# Changing a minibinder against a ParE-like toxin domain

The binder covers a patch of a bacterial ParE-like toxin domain-containing protein where several strands lie beside a helix. The strands offer hydrophobic side chains bordered by acidic residues and a lysine, and the helix presents a histidine. The binder is a helical minibinder of 85 residues.

Target sequence: MICGQAGVAIYKASHTFWACYRKLPRNIQQLADKKFELLKQNPRHPSLRLKKTGSHWAARINRDYRALAIEDGDMLIWVWIGKHDEYTRRLG

Starting binder sequence: SLRERGVRLSDEFRREFERGASVETIRRIVREIMDVYREARRAGDSRTAVIMEVRFEQVLERHPGFRAEYAEPIRELRAFMAANQ

Co-folded model of the target and the binder:
């Protein structure tokens, strides 16, 4: 939930996230970097559209790209980043 | 279940890590983390595996001396991670 942001102290990314990240176009990598820095500063920033959806959290990179995270206690762990149509399939 | 064991282990690690637990306590927990990680990867439980991976990396950040102590298991884990991208 969004109020879990107050209890979440740690943002991490798994090796699977980085594998996805390395396949992205460079401009998307740069945008993702800016979004994750913004997340650290203000997780409620409207451009992030950070929301819980099923067993994951989702954030918006831009119109075409999304990122997914899982929550564990005080951690939010980014596990995937990619195109919006693949994101829809991953949520089922 | 493996998932339940992973959740409890992650929570135990968080509590002990925040309290500044002894190196011996952290070492015990690390061995369990590595066991659960291997089981999770073999079972296809990617959620549990990711959680264990991240907790282990936190140990290496705080306790660099563990790199030498766990050199062989670290090498095995990293090879396993690379193979299962």
């Amino acid at each position: 939930m969004i109020c879990g942001q107050a209890g979440v102290a740690i943002y991490k990314a798994s090796h699977t996230f980085w594998a996805c990240y390395r396949k992205l176009p460079r401009n998307i990598q740069q945008l993702a970097d800016k979004k994750f820095e913004l997340l650290k500063q203000n997780p409620r920033h409207p451009s992030l559209r950070l929301k819980k959806t099923g067993s994951h959290w989702a954030a918006r990179i831009n119109r075409d790209y999304r990122a997914l995270a899982i929550e564990d206690g005080d951690m939010l762990i980014w596990v995937w980043i990619g195109k919006h149509d693949e994101y829809t399939r991953r949520l089922g | 279940s493996l998932r339940e064991r992973g959740v409890r282990l992650s929570d135990e690690f968080r509590r002990e890590f925040e309290r500044g637990a002894s190196v011996e306590t952290i070492r015990r927990i690390v061995r369990e983390i590595m066991d659960v990680y291997r089981e999770a990867r073999r079972a296809g439980d990617s959620r549990t595996a990711v959680i264990m991976e991240v907790r282990f990396e936190q140990v290496l950040e705080r306790h660099p001396g563990f790199r030498a102590e766990y050199a062989e298991p670290i090498r095995e884990l990293r090879a396993f991670m690379a193979a299962n991208q």

All structures and effects on binding described here are computed, and none has been measured.

At the start, binder helix 3 lies across the target's Ile70, Met75, Ile77 and Val79. Binder helix 1 reaches the target's Asp72, and helix 4 meets its His15. Each trial changes the best design so far and is compared with it.

## Trial 1: R47I

What happens when isoleucine replaces the binder's Arg47?

Prediction: R47I is expected to reduce affinity sharply. In helix 3, Arg47 packs against the target's Ile70 and hydrogen-bonds to the backbone of its Ser55 and Glu71. The variant has no reliable pose. Isoleucine is hydrophobic but lacks arginine's reach and side-chain donors, which probably help anchor the helix. The starting design stays.

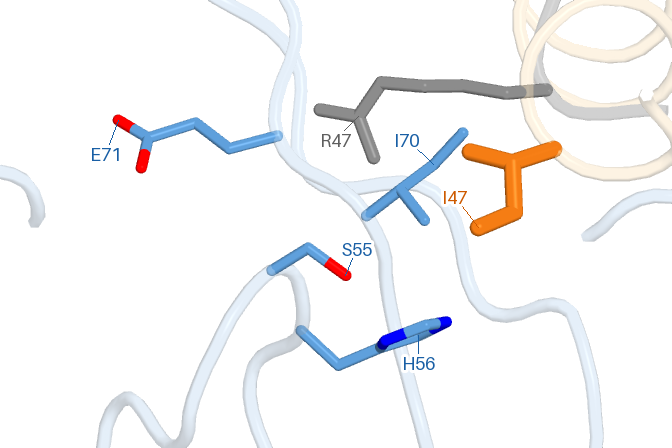
R47I overlaid on the earlier pose, with the old side chain gray, the new one orange, and target Ser55, His56, Ile70 and Glu71 blue. Only one of the repeated predictions is pictured each time, with dashes for its possible hydrogen bonds; the text follows the consensus of the predictions, so the two can differ.

## Trial 2: V30I/R47A/V54D/M81L

How does the binder fare with changes in helices 2, 3 and 4?

Prediction: V30I/R47A/V54D/M81L is predicted to weaken binding greatly, and no dependable complex emerges. The binder loses Arg47's donors and gains a charge where Val54 rests on the target's Lys12, Met75 and Ile77. Either could be costly. Binder Met81, which touches target His15, and Val30, which has no steady target contact, also change, so no single cause is isolated.

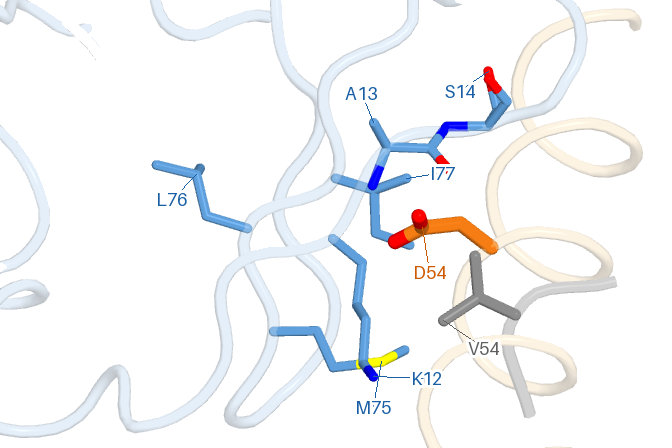
V54D overlaid on the earlier pose, near target Lys12, Met75 and Ile77.

## Trial 3: N84D

Does a negative charge near the end of binder helix 4 matter?

Prediction: N84D is expected to leave affinity about the same. Neither asparagine nor the similarly sized aspartate makes a lasting contact with the target, which may explain the indifference. The change is not kept.

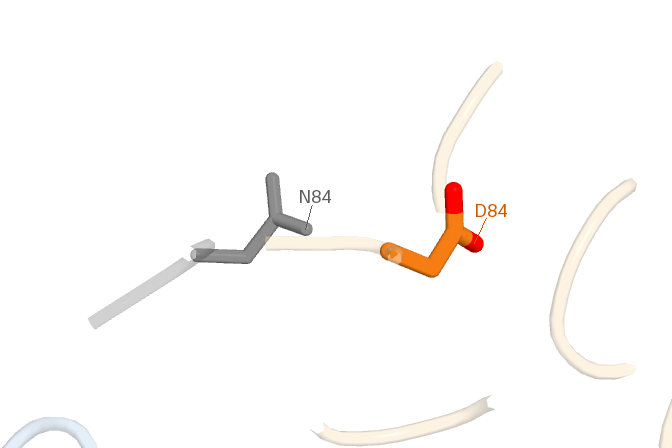
N84D in overlaid binders, with no target residue close enough to draw.

## Trial 4: Y37S/R41E/V54I/E61D

What follows from two conservative interface changes and two changes in helix 2?

Prediction: Y37S/R41E/V54I/E61D is predicted to weaken binding. Binder Ile54 keeps valine's contacts with target Lys12, Met75 and Ile77, and binder Asp61 keeps the salt bridge to that lysine. Binder positions 37 and 41 have no steady target contact before or after. The contacts do not explain the loss, and the set is dropped.

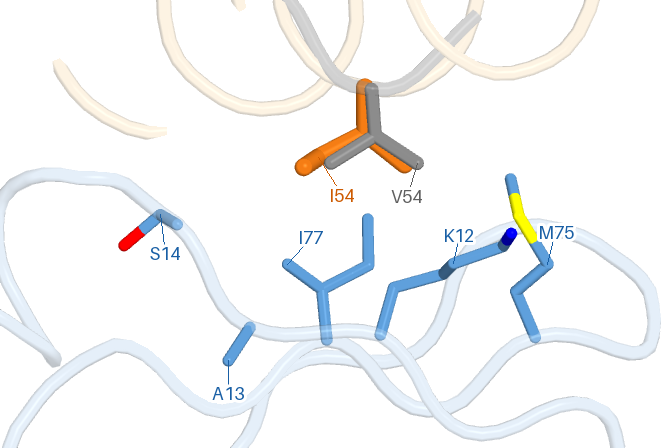
V54I beside target Lys12, Met75 and Ile77.

## Trial 5: R14Y/E53Q/V54K/R55Y

What if three neighbors in helix 3 change along with binder Arg14?

Prediction: A large drop in affinity is expected for R14Y/E53Q/V54K/R55Y, whose placement is uncertain. Binder Arg55 forms salt bridges with target Asp72 and Asp74, which tyrosine cannot do. V54K brings a positive charge toward target Lys12, and E53Q neutralizes a partner of target His15. Binder Arg14 only grazes target Asp74. Several of these changes may contribute.

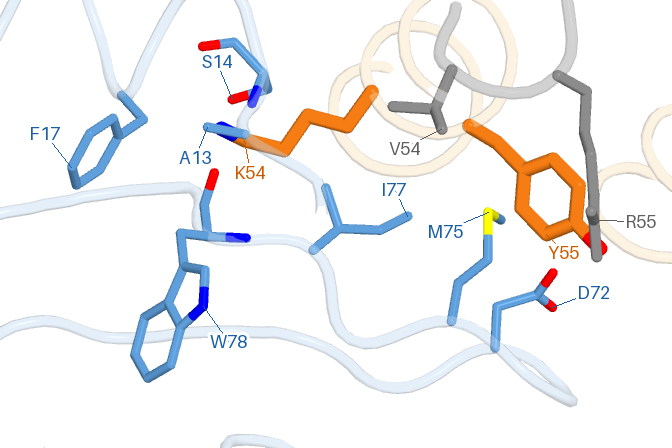
R55Y and V54K overlaid on the earlier pose, near target Asp72, Met75 and Ile77.

## Trial 6: S10A/R14Y/R55Y/E61K

How does the design respond when four of its polar residues change?

Prediction: S10A/R14Y/R55Y/E61K is predicted to weaken binding severely, with no convincing pose. S10A removes the hydroxyl that bonds to target Asp72, and both tyrosines take positive charge away from the target's acidic edge. E61K turns the salt-bridge partner of target Lys12 into a like charge. Poorer charge matching is a plausible cause.

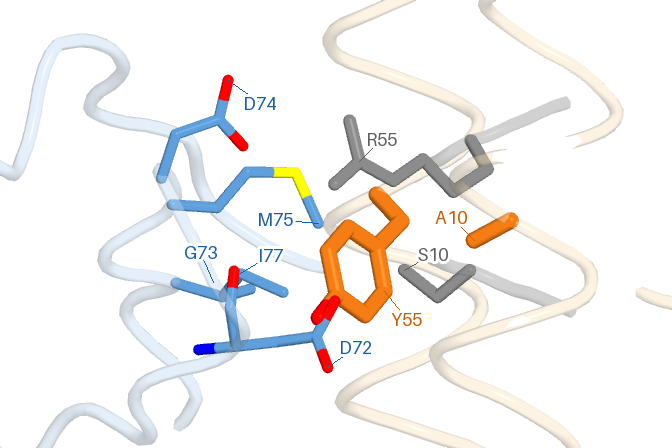
R55Y and S10A overlaid on the earlier pose, near target Asp72, Asp74 and Met75.

## Trial 7: R47N/R55Q/E61D/Q85M

What do neutral amides do in place of two arginines, alongside changes at binder positions 61 and 85?

Prediction: R47N/R55Q/E61D/Q85M is expected to reduce affinity greatly. No reliable binding geometry is found. Amides can donate hydrogen bonds, but binder Asn47 may be too short to reach the target backbone, and Gln55 cannot form salt bridges. The effects of shortening binder Glu61 and replacing Gln85, which rests on target Ala19, cannot be separated out.

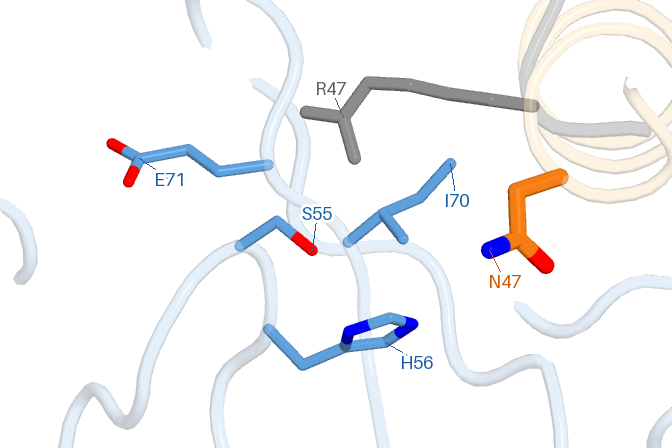
R47N overlaid on the earlier pose, near target Ser55, Ile70 and Glu71.

## Trial 8: E18K/R47L/R55K/E61H

What comes of a charge reversal in helix 1 combined with three changes in helix 3?

Prediction: Binding is predicted to weaken markedly with E18K/R47L/R55K/E61H, and the pose is unresolved. Binder Glu18 lies near the like-charged target Asp74, so lysine could in principle help there, and R55K preserves charge. However, binder Leu47 has no side-chain donors, and His61 lacks the negative charge that pairs with target Lys12. Any benefit is hidden in the combination.

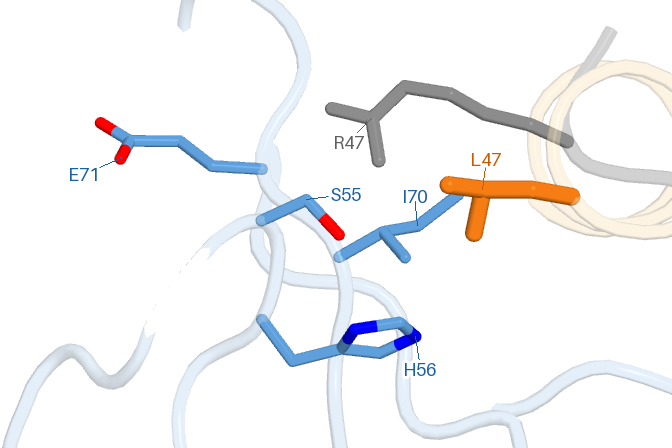
R47L overlaid on the earlier pose, near target Ser55, Ile70 and Glu71.

## Trial 9: M81A

What is the effect of trimming the binder's Met81 to alanine?

Prediction: M81A is expected to enhance affinity. Alanine, in helix 4, still packs against target His15. Elsewhere, binder Glu57 gains a hydrogen bond to that histidine, and binder Gln85 now touches target Lys23. The smaller side chain may let the binder settle more snugly against the target helix. This becomes the best design so far.

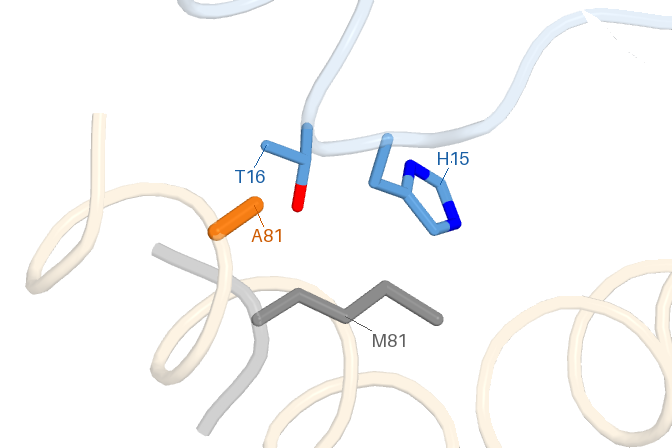
M81A beside target His15 and Thr16, with the old binder overlaid on the new pose.

## Trial 10: I33L

Does it matter which isomer occupies binder position 33?

Prediction: I33L is predicted to weaken binding substantially. Neither side chain in this helix 2 position steadily touches the target, yet binder Val50 loses its packing against target Ser14, Ile77 and Val79. Leucine branches farther from the backbone, so it may alter how the binder's helices fit together and shift helix 3. Ile33 stays.

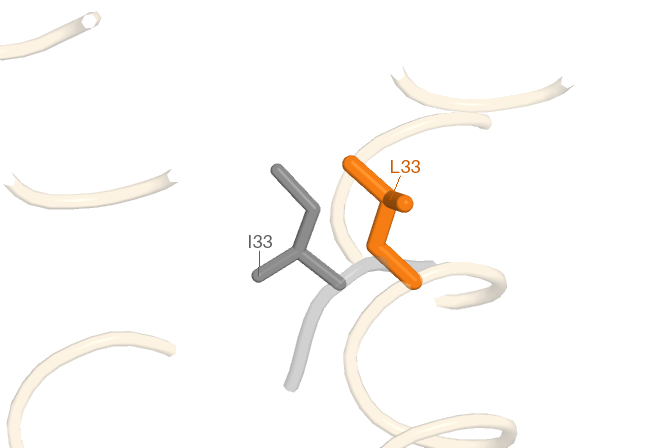
I33L, with no target residue near enough to show.

## Trial 11: R14Y/E53N/E57N/E61W

What happens when three glutamates along helix 3 are replaced, together with binder Arg14?

Prediction: R14Y/E53N/E57N/E61W is expected to reduce affinity steeply and gives no trustworthy pose. Binder Glu53 and Glu57 hydrogen-bond to target His15, the former through that residue's backbone, and the shorter asparagines may not reach. Tryptophan cannot replace binder Glu61's salt bridge to target Lys12. Losing this polar row is a likely factor, though R14Y may also count.

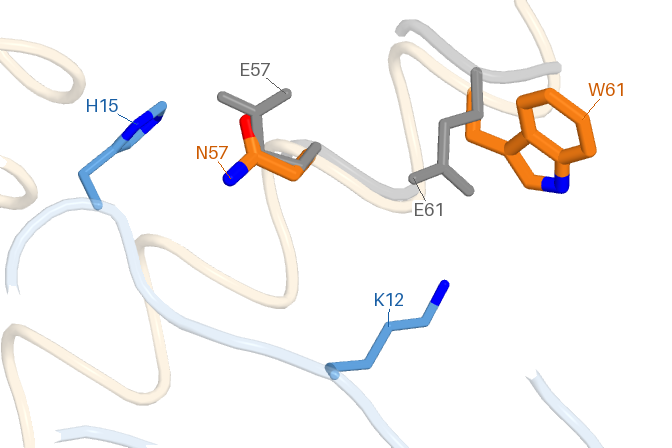
E61W and E57N overlaid on the earlier pose, near target Lys12 and His15.

## Trial 12: D11E/T25V/Q58M/L77M

How does the binder fare with one change in each helix?

Prediction: D11E/T25V/Q58M/L77M is predicted to strengthen binding. Binder Gln58 only brushes target Lys12 and Met75, whereas Met58 packs against the lysine, plausibly along its hydrocarbon stem. Binder position 77 gives up a faint contact with target His15, while binder Arg78 now packs on that histidine. Binder positions 11 and 25 have no steady target contact in either form. No one change can take the credit, and all four join M81A in the best design so far.

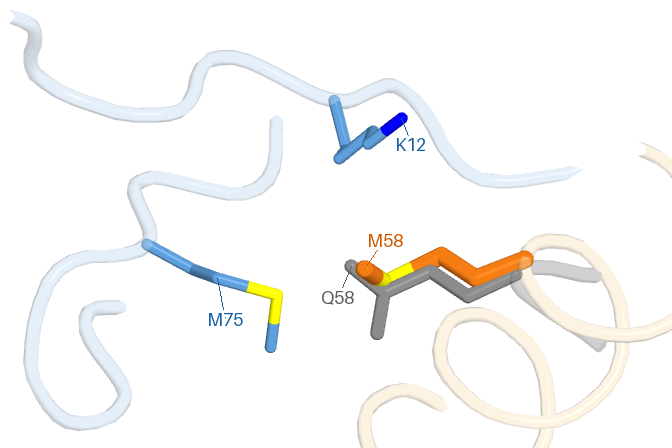
Q58M beside target Lys12 and Met75.

## Trial 13: R47M/I51L/E53D/A81L

What results from three changes in helix 3 and a leucine at binder position 81?

Prediction: R47M/I51L/E53D/A81L is expected to reduce affinity considerably. The binder adopts a different pose. Its Met47 lies on target Leu68, Trp80 and Arg90, away from arginine's partners Ile70 and Glu71. Binder position 51 moves from target Ile70 and Asp72 to Val79. Binder Asp53 still bonds to target His15, but Leu81 loses touch with it. The new contacts apparently do not make up for the old ones.

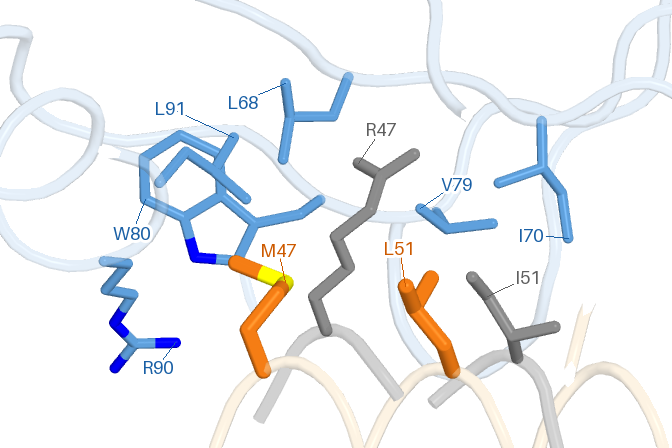
R47M and I51L near target Leu68, Val79, Trp80 and Arg90, with the old binder overlaid on the new pose.

## Trial 14: R14I/E53P/E57G/A81L

What do proline and glycine in helix 3 do, paired with two hydrophobic replacements?

Prediction: Much weaker binding is predicted for R14I/E53P/E57G/A81L, which finds no clear placement. Proline and glycine both tend to destabilize helices, and here they replace the binder's two hydrogen-bond partners of target His15. A81L adds bulk beside that histidine, and R14I removes an arginine now resting on target Asp74. Their separate costs are unknown.

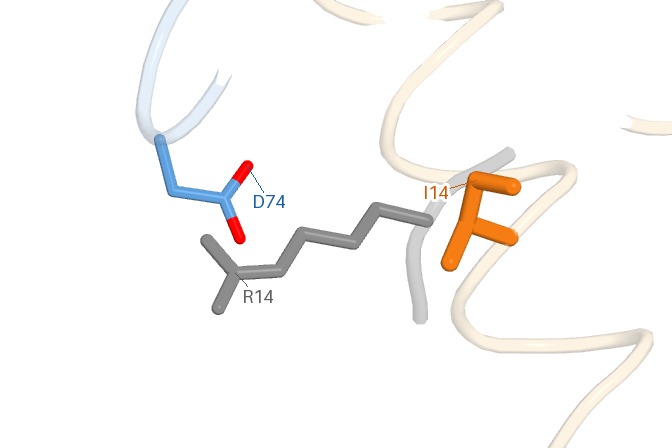
R14I overlaid on the earlier pose, near target Asp74.

## Trial 15: V50S/R55P/E57K/R78V

How does the interface respond to changes at binder positions 50, 55, 57 and 78?

Prediction: V50S/R55P/E57K/R78V is expected to reduce affinity drastically, leaving the pose in doubt. Binder Val50 sits among target Ser14, Ile70, Ile77 and Val79, a largely hydrophobic site that probably suits serine poorly. R55P removes the salt bridge to target Asp72 and may kink helix 3. E57K and R78V replace two partners of target His15.

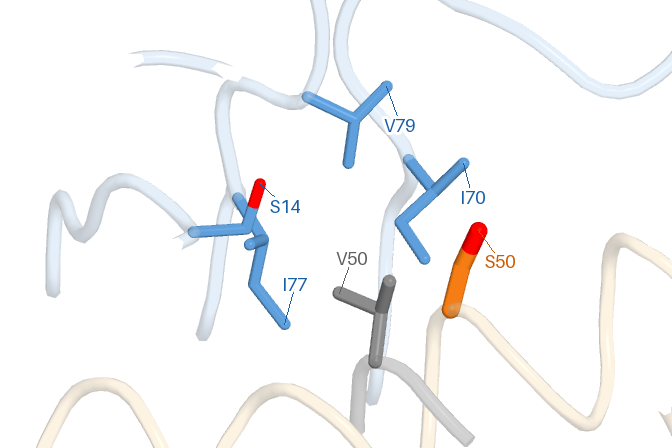
V50S overlaid on the earlier pose, among target Ser14, Ile70, Ile77 and Val79.

## Trial 16: A21S

Does adding a hydroxyl in a binder loop make a difference?

Prediction: A21S is predicted to leave binding essentially unchanged. Neither alanine nor serine steadily contacts the target, and the loop seems to accept either small residue. Ala21 is retained.

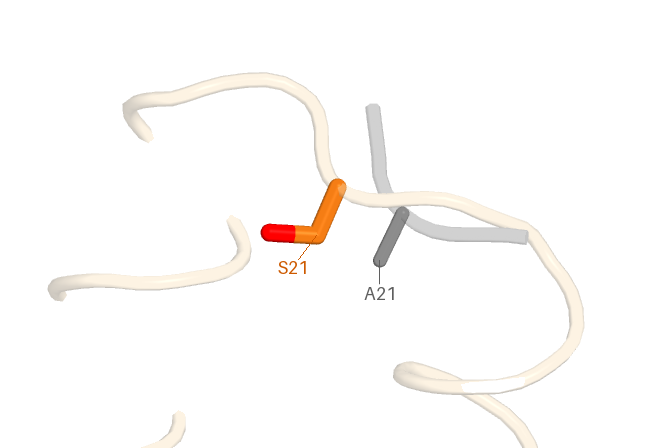
A21S, with no target residue within drawing range.

## Trial 17: I51L

What happens when leucine replaces the binder's Ile51 and nothing else changes?

Prediction: I51L is predicted to weaken binding greatly. Isoleucine packs against target Ile70 and Asp72, but leucine keeps only the aspartate contact. The neighboring binder Val50 also loses target Ile77. Since the isomers are alike in size and hydrophobicity, shape is the likely explanation. Ile51 stays.

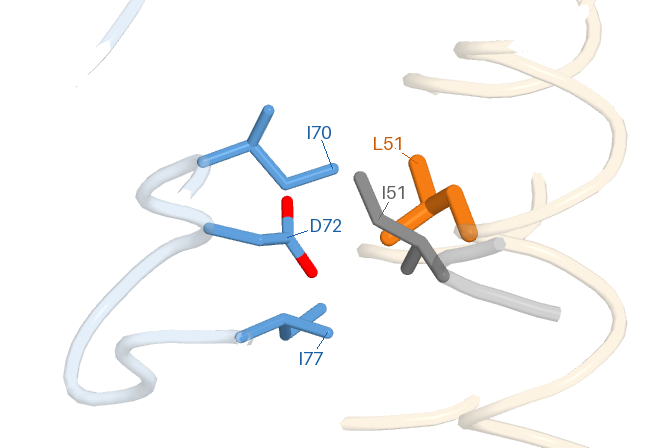
I51L beside target Ile70, Asp72 and Ile77.

## Trial 18: E53N/R55E/A81Y/Q85W

What follows from two aromatic residues near the binder's end and two polar changes in helix 3?

Prediction: Affinity is expected to fall sharply with E53N/R55E/A81Y/Q85W, and no credible complex results. Binder Tyr81 and Trp85 may crowd the target helix, where Ala81 meets its His15 and Gln85 meets its Ala19 and Lys23. R55E puts a like charge by target Asp72, and E53N shortens a partner of target His15. Crowding and repulsion could both contribute.

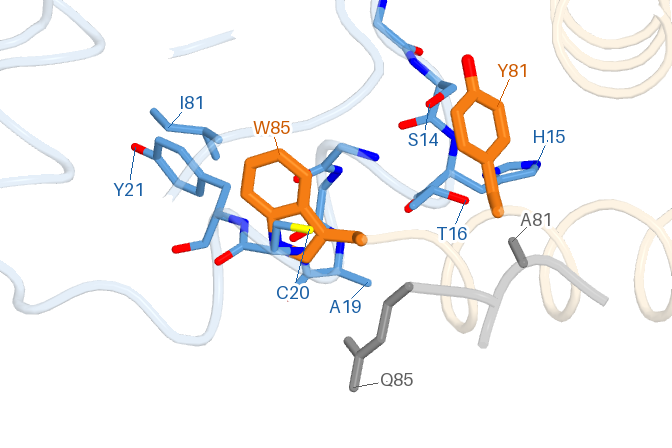
Q85W and A81Y overlaid on the earlier pose, near target His15, Thr16 and Ala19.

## Trial 19: V7L/R47K/V54L/R55N

How do two leucines, a lysine and an asparagine fare in place of two valines and two arginines?

Prediction: V7L/R47K/V54L/R55N is predicted to weaken binding severely, with no well-defined pose. Binder Lys47 keeps the charge but lacks arginine's flat, multi-donor tip. Asn55 cannot form the salt bridge to target Asp72, and Leu54 may fit differently against target Met75 and Ile77. Binder Val7 has no steady target contact. The cause is not isolated, and none of these changes is kept.

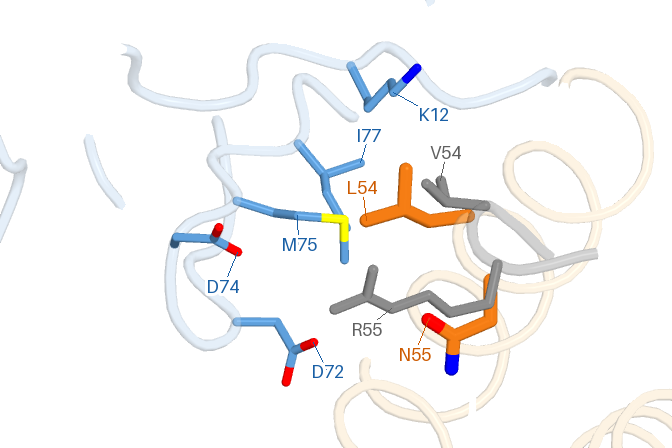
V54L and R55N overlaid on the earlier pose, near target Lys12, Asp72, Met75 and Ile77.

## The best design overall

The best design comes from trial 12 and carries D11E/T25V/Q58M/L77M/M81A. It is predicted to bind far more strongly than the starting design, and its interface is modelled with confidence.

Final binder sequence: SLRERGVRLSEEFRREFERGASVEVIRRIVREIMDVYREARRAGDSRTAVIMEVRFEMVLERHPGFRAEYAEPIREMRAFAAANQ

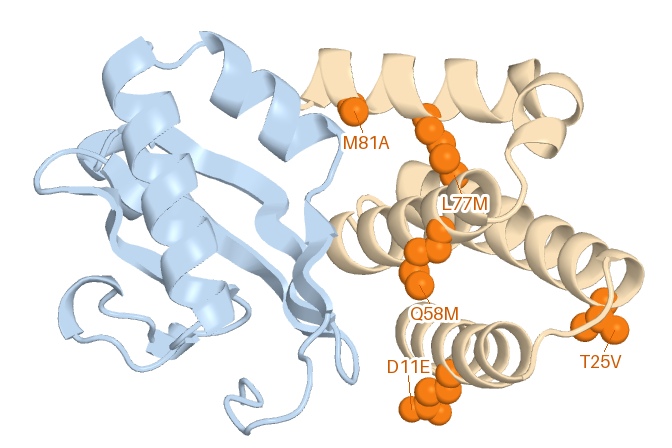
The whole final complex, with the target pale blue, the binder pale orange and the side chains that differ from the start as orange spheres.

## What this target wants from a binder

The predictions favor a closely fitted hydrophobic center on binder helix 3. Val50, Ile51 and Val54 cover the target's Ile70, Met75, Ile77 and Val79. Shape seems crucial, since leucine alone is expected to reduce affinity sharply at binder position 51, and even at position 33, away from the interface.

Around this center, they favor long polar side chains with matching partners. Binder Arg47 bonds to the backbone of target Glu71, while binder Arg55 and Ser10 engage target Asp72. Binder Glu53 and Glu57 bond to target His15, and binder Glu61 and Met58 meet target Lys12. Among these, only Arg47 is tested by a single change, so the case for the others is less direct.

Beside the target helix, the predictions favor a small alanine at binder position 81, with Arg78 and Gln85 adding packing. They argue against bulk at position 81 and, more tentatively, against polar residues in the hydrophobic center, like charges facing target Asp72 or Lys12, and proline or glycine in helix 3.